Scientist: A histidine sits among the helices of this site, with a nonpolar patch beside it. The target is a helix-turn-helix transcriptional regulator from Halomonadaceae, and the binder is a 73-residue minibinder.

Target sequence: MVDSCSRLGLMLKSYLMNFGEDRYSLLTIRNGMEIDLETSLPEEWKAEFLNRKMYIKSDIVKEAKHHITPFKWSPEEYYDSDITYLTKTYNISLGISFSINTWNSKTILTIYTNNSESQFNKNFDDMAKLHLYNLLSIFEKNQETPDYKELTLRELEVANLLKFGKTYNEISIILDLSERTVRFHTNNIVEKMNVYTVKHALFKATSMGLI

Starting binder: MKKLDEKTRQKVITSLADGRKNRNAVKLIKKSGLTDDESLRKFLKEAVEEISKEKPDFKEKFPMELFLFILNL

Predicted complex (target, then binder):
């Protein structure tokens, strides 16, 4: 059975073909660490994107943090040689990216084209962009799956101090607890985040907006 | 085989035509209890055709299959 993300990708490809386009990438970062990249671009493109860690480094991902609405870009606008290399290699002249965030995920959909901006905008106008953006937002909200348990107030206090680099001893002094008690809460945080290490638990909790 | 009442139908059509209110359209359809795939497709096809009378390119640009996929989540 095909999972929901793969089904979304097939439907996106089918929809884009109505506009003469079929190239997209759907980058999702869930729970702060789980990278999923669905794309109609060749496996070589996907391997290059991942090997270069473009899910962190690319100017498109950085720009997505500043845009609430869909945004257009061209390779010439960026100093990032990785973007320039990939766009030239795959004959991409223009992209439009949609940044969609939920409490536990960050999703960037990019549609790639070698059409002119004028022709692209004729085919894929503001109404089409709004429809796609809103439906993707609904999809991402429905993909929210609880894979953590609620932290208590004490656990939240300990987790926040750990996040800011406090040692167990420092936390014990700040919160007027024994180090044994601080360690107890830390173990509970790790268990409730359904991970194996404190570092992973803090990263996951931060990415989910719990701390 | 079932239809939305006319008041709800008009609210759905208005929401779909806006493009920014697909969430409201999904909510209204789910609240209505219209769950049969044939009935949903017939309703949406008719709604898109009606909107296209005022927005000629709407039918071509409406993501029908994606909308149905989202509706069934």

Colleague: That histidine is the target's H131, and the patch includes its L135, I138 and F139. All structures and outcomes here are computed, with none measured by experiment. Each step makes replacements in the binder and is compared with the reference, the best design so far.

Scientist: Can I order E60W+F67L without worrying about losing binding?

Colleague: No, binding is predicted to drop. In the binder, E60 on helix 4 only grazes target N18 and F19, while F67 on helix 5 rests against target L135. Leucine may fill that space less well, but the variant has no reliable pose, and either replacement could be responsible.

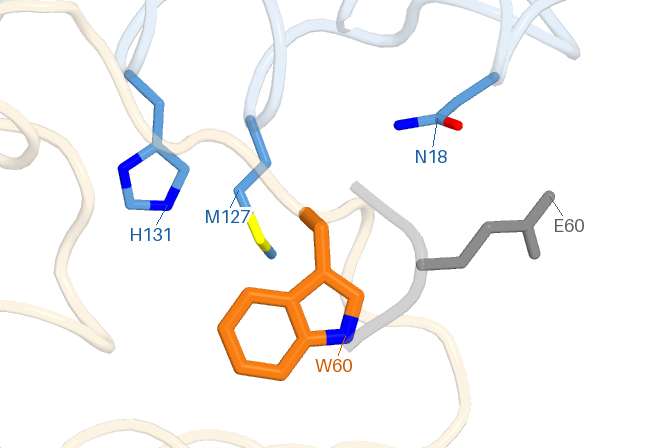
E60W is overlaid on the reference pose, with the old side chain gray, the new one orange, and target N18, M127 and H131 blue. These views use one predicted model apiece and draw its polar contacts as dashes; the discussion ignores those that don't recur across predictions.

Scientist: If the reference acquires L16F+F67I, which direction would binding move?

Colleague: Downward, the predictions say. Binder L16, on helix 1, lies just within reach of target H131, where a ring might crowd it. Position 67 again trades its ring beside target L135 for a smaller side chain, though the new contacts are uncertain.

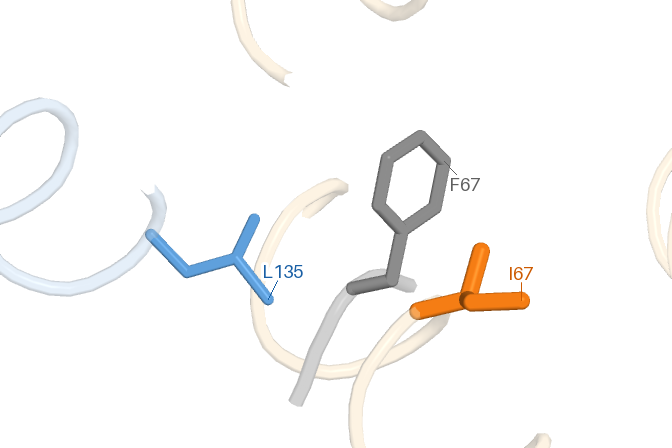
F67I is overlaid on the reference pose beside target L135.

Scientist: Could G19A+R23L cost the binder some of its grip?

Colleague: No, the predicted grip stays about the same, and the reference stands. On binder helix 2, the G19 backbone hydrogen-bonds to target N134, and R23 lies against target I138. Alanine adds little bulk and leucine could mimic arginine's nonpolar stem, but no dependable pose confirms that.

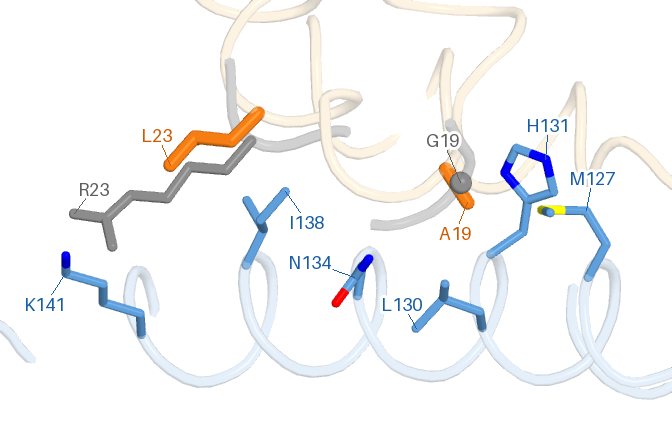
G19A+R23L is shown with target H131, N134 and I138.

Scientist: Is E60S+F62T safe to order?

Colleague: No, expect weaker binding. F62, in the binder loop after helix 4, leans on target H131, and threonine offers much less surface for a histidine ring. That is only a possible cause, since the variant's placement is unclear and position 60 changes too.

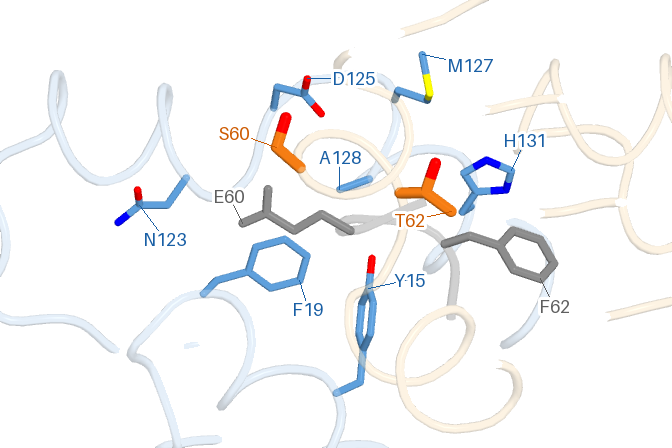
E60S+F62T is overlaid on the reference pose near target Y15, F19 and H131.

Scientist: Suppose the reference takes E65D+I70F. Which way does binding go?

Colleague: Down, by prediction. On binder helix 5, E65 brushes target M11, while I70 fits against target L135, I138 and F139. Phenylalanine may be too bulky there, and aspartate shortens the reach toward M11, but the new arrangement is unresolved.

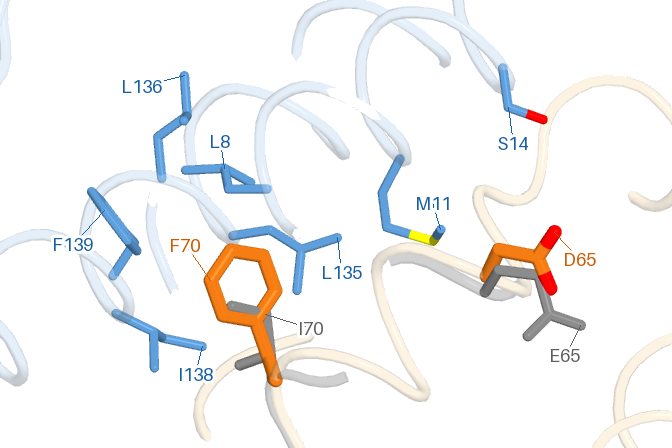
E65D+I70F is shown with target M11, L135, I138 and F139.

Scientist: Could T35N+E60R loosen the grip?

Colleague: No, the modelled grip tightens, and both replacements enter the reference. Binder loop position 35 has no lasting target contact before or after. Where E60 hardly reached the target, R60 hydrogen-bonds to the backbone of target N18, and binder L66 also gains contact with target M11. Arginine can donate a bond to a backbone carbonyl, which glutamate cannot, so it is a plausible contributor, although it is not tested alone.

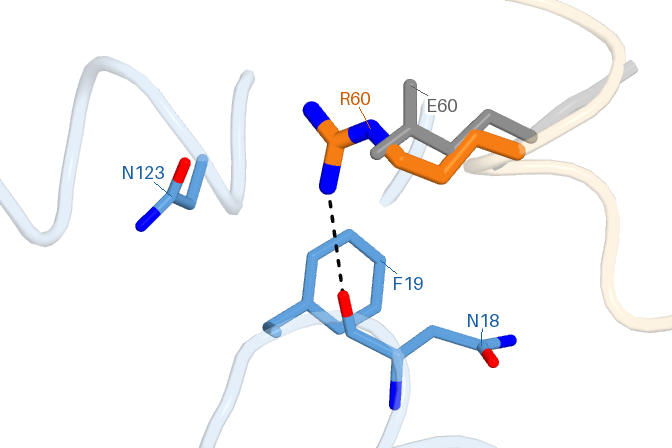
E60R is shown with target N18, F19 and N123.

Scientist: Can I order R23Q+I70V without losing binding?

Colleague: Yes, binding is predicted to hold roughly steady, though the pair is not carried forward. Binder Q23 keeps arginine's contact with target I138. The shorter V70 retains target L135 and I138 but loses F139, and binder L66 lets go of target M11. The patch apparently tolerates a little trimming here.

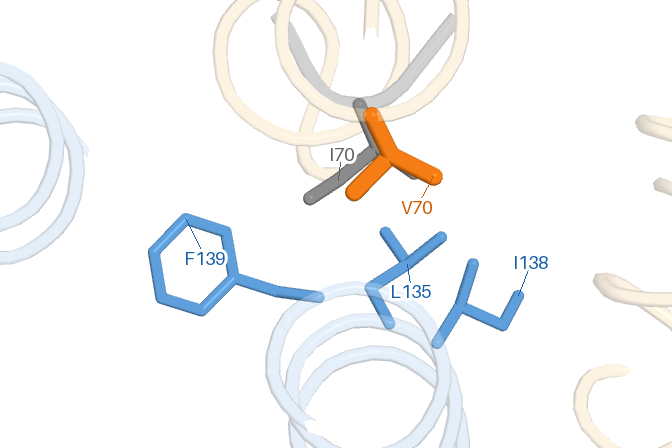
I70V is shown with target L135, I138 and F139.

Scientist: Where would G19H+K61N move binding?

Colleague: Far downward, in the predictions. K61, on binder helix 4, forms a salt bridge with target D125, lies against target F19 and A128, and bonds through its backbone to target Y15. Asparagine has neither the charge nor the long stem. Histidine could also obstruct the close approach of binder G19 to target N134. The variant has no trustworthy pose to distinguish these explanations.

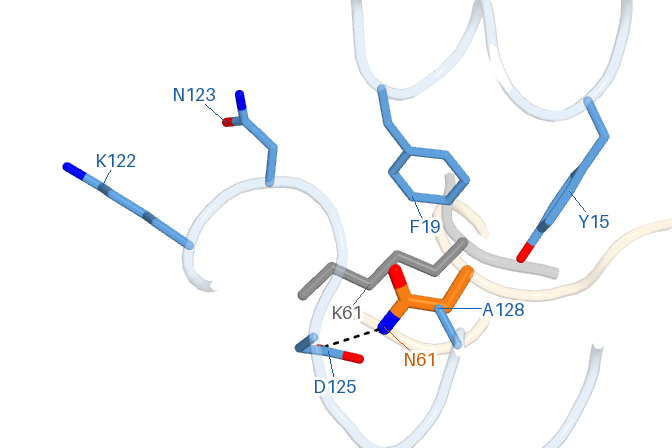
K61N is shown with target Y15, F19, D125 and A128.

Scientist: Might L66A+F67M cost some grip?

Colleague: Yes, the predicted grip loosens greatly. Both original residues on binder helix 5 cover target L135, and L66 also reaches target M11. Alanine removes most of one side chain, and methionine makes the other flexible. Lost nonpolar packing is a reasonable inference, though the new contacts are unknown.

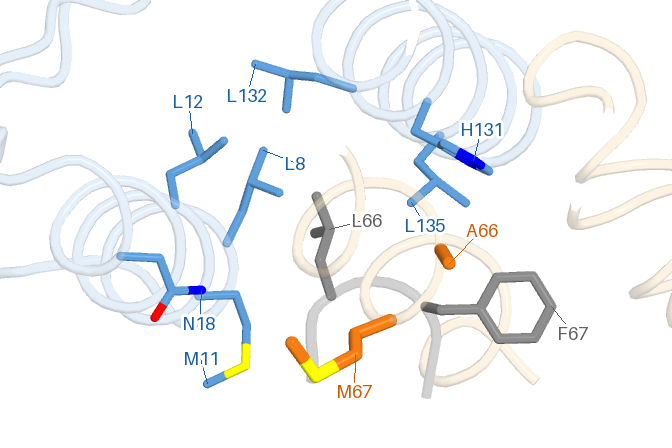
L66A+F67M is overlaid on the reference pose near target M11, H131 and L135.

Scientist: Can I order G19Y+K61S and count on keeping binding?

Colleague: No, a large drop is predicted, with no settled pose. Serine cannot replace the binder lysine's salt bridge to target D125, and tyrosine puts a large ring where glycine approaches target N134. The same two positions change together again, so their effects remain entangled.

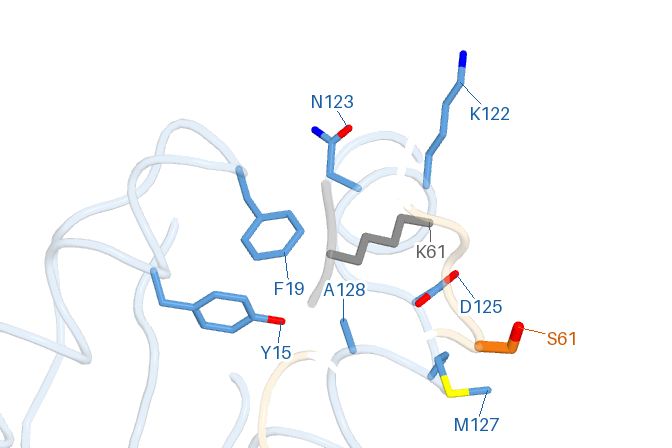
K61S is overlaid on the reference pose near target Y15, F19 and D125.

Scientist: If the reference acquires N22I+I70V, which direction does binding take?

Colleague: Strongly upward, as computed, and this becomes the reference. N22, on binder helix 2, hydrogen-bonds to target H131 and touches N134 and L135. I22 gives up the bond and nestles against all three, suggesting that this spot suits nonpolar bulk better than an amide. Binder V70 again loses target F139, and L66 loses target M11. Meanwhile binder F58 meets target M127, and the R60 backbone bonds to target N18. The earlier pair containing I70V was neutral, which points toward N22I without isolating it.

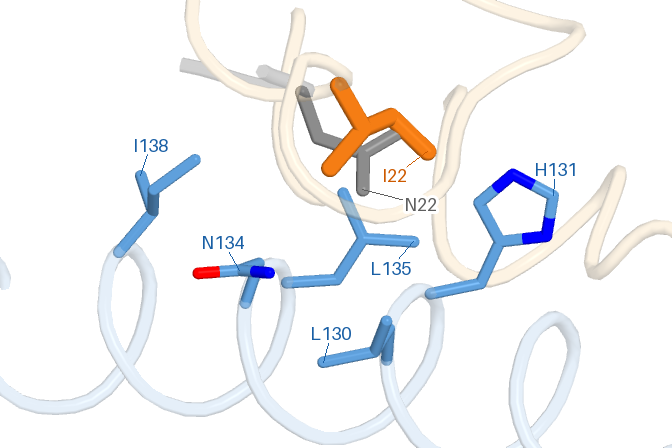
N22I is shown with target H131, N134 and L135.

Scientist: Could G19T+P63I weaken the binder's hold?

Colleague: Yes, the modelled hold is much weaker. Binder P63 sits against target Y15, H131 and L135, and its ring may fix the shape of the loop before helix 5. Isoleucine would release that constraint, while threonine could crowd target N134. Both ideas are tentative without a reliable pose.

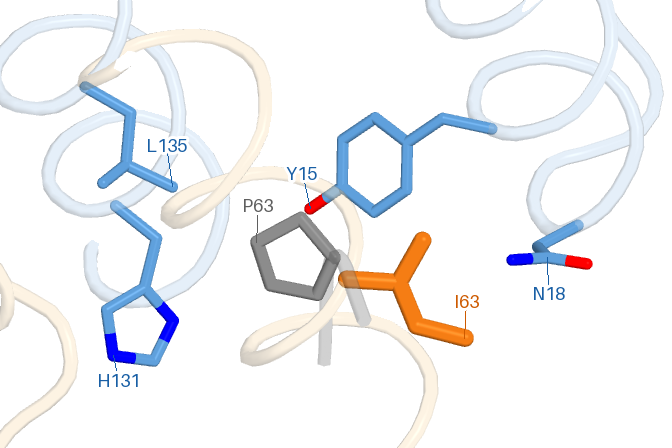
P63I is overlaid on the reference pose near target Y15, H131 and L135.

Scientist: Would I22Q+L66V be a safe order?

Colleague: No, binding is expected to fall sharply. Glutamine returns a polar amide to the spot beside target H131, N134 and L135, and valine shortens the binder's reach toward L135 from position 66. The pose is uncertain, but the result fits the earlier hints that both positions favor substantial nonpolar side chains.

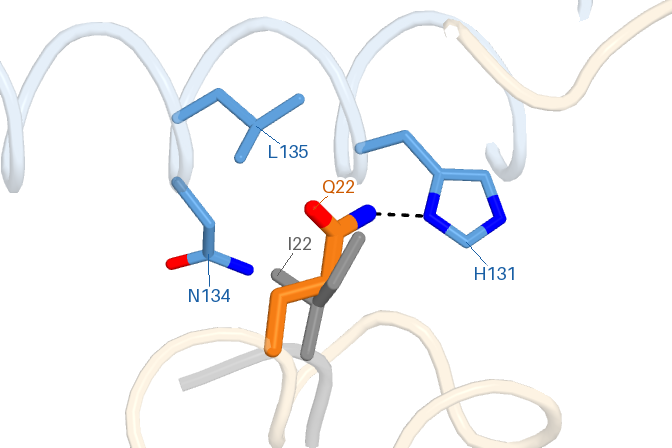
I22Q is shown with target H131, N134 and L135.

Scientist: Imagine the reference with L16M+F69N. Where does binding go?

Colleague: Upward, by prediction, and both replacements are kept. Binder M16 preserves the backbone bond that L16 now makes to target H131. On helix 5, N69 still touches target M11 and F139 but drops phenylalanine's contact with R7. Hydrogen bonds appear from the binder's G19 backbone to target H131 and from K61 to the backbone of target K122. However, binder F58 leaves target M127 and H131, and V70 leaves target L135. The binder may be settling differently, but these mixed changes do not clearly explain the gain.

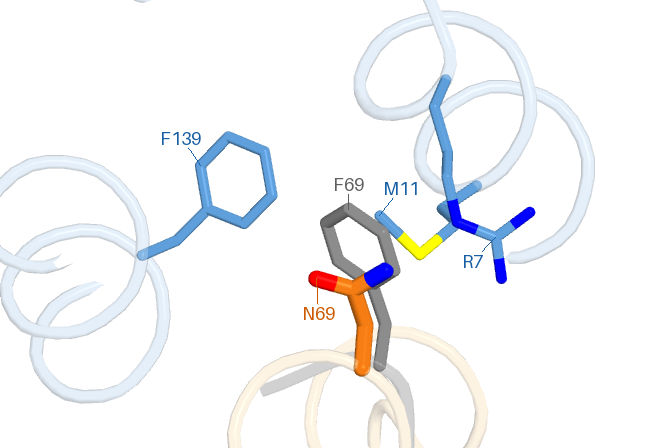
F69N is shown with target R7, M11 and F139.

Scientist: Could R23L+F62W cost any grip?

Colleague: Yes, a great deal of the predicted grip. Binder R23 now hydrogen-bonds to target N134 and S137, which a leucine side chain cannot do. Tryptophan may also be too large for the place of binder F62 against target H131. R23L was tolerated with a different partner in an earlier reference, and with no clear pose, neither replacement can take the blame alone.

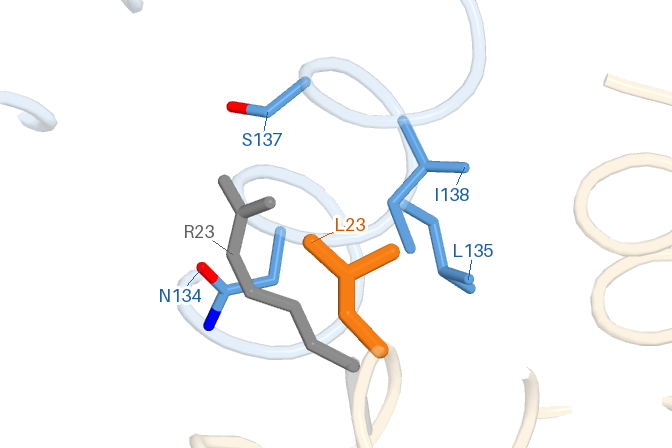
R23L is overlaid on the reference pose near target N134, S137 and I138.

Scientist: Can I order A17V+D18E without worrying about binding?

Colleague: No, computed binding declines. On binder helix 1, V17 skims target M127 and H131 just as alanine does. In the following loop, D18 rests on target M127, whereas the longer E18 merely grazes H131. Binder G19 loses its bond to target H131, R20 loses target L130, and L66 loses target L136. New contacts from binder F58 and K61 to target M127, and V70 to target L135, apparently do not compensate.

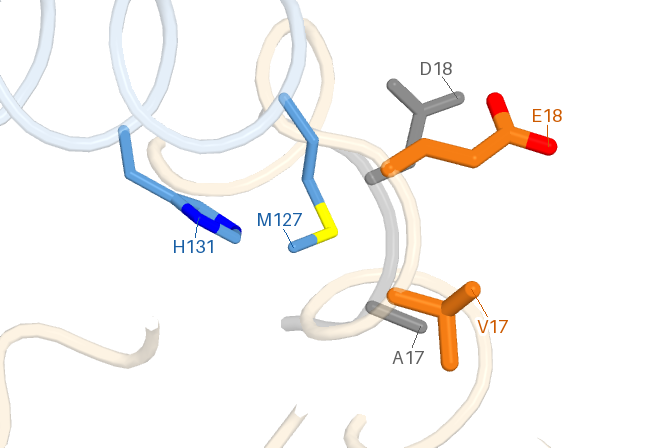
A17V+D18E is shown with target M127 and H131.

Scientist: Which way would binding move with A17Q+P63T?

Colleague: Steeply down, according to the predictions. Binder A17 has little target contact, while P63 meets target Y15, H131 and L135. The variant cannot be placed with confidence, but both pairs that remove this proline fare badly, which suggests its shape matters.

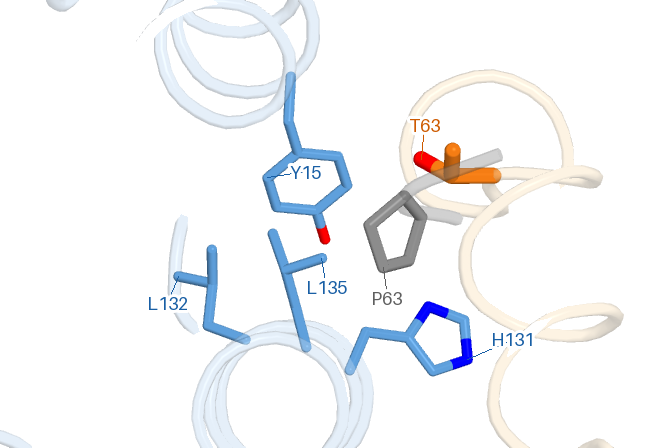
P63T is shown with target Y15, H131 and L135.

Scientist: Which design comes out best overall?

Colleague: The one carrying L16M+N22I+T35N+E60R+F69N+I70V. It is predicted to bind far better than the start, and its interface is modelled with confidence.

Final binder: MKKLDEKTRQKVITSMADGRKIRNAVKLIKKSGLNDDESLRKFLKEAVEEISKEKPDFKRKFPMELFLNVLNL

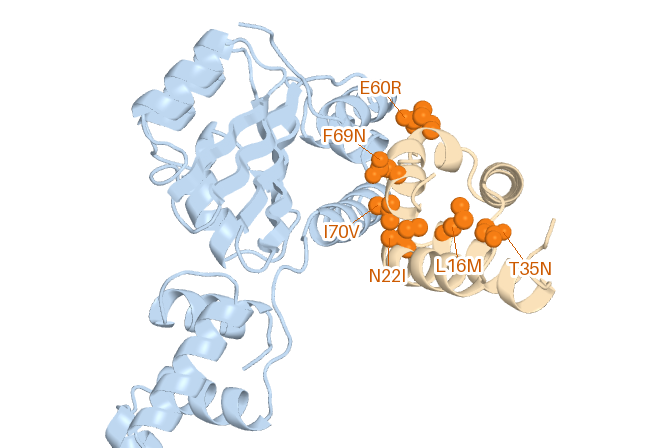
The final complex shows the target in pale blue and the binder in pale orange, with side chains that differ from the start as orange spheres.

Scientist: So what does this target want from a binder?

Colleague: The predictions favor closely fitted nonpolar cover over target H131 and L135, supplied by binder I22, F62, P63, L66 and F67, with a modest aliphatic residue at 70 beside target I138 and F139. Around that core they favor long, basic side chains: K61 for target D125, R60 for the backbone of target N18, and R23 for target N134 and S137. Binder position 19 seems best kept small, letting its backbone bond to target H131 and N134, while position 69 can be polar.

They disfavor pairs that remove binder P63 or K61, shrink L66, replace F62 or F67, put bulk at 19 or 70, make 22 polar, or enlarge 17 and 18. Since every replacement comes with a partner, each single-position preference remains an inference.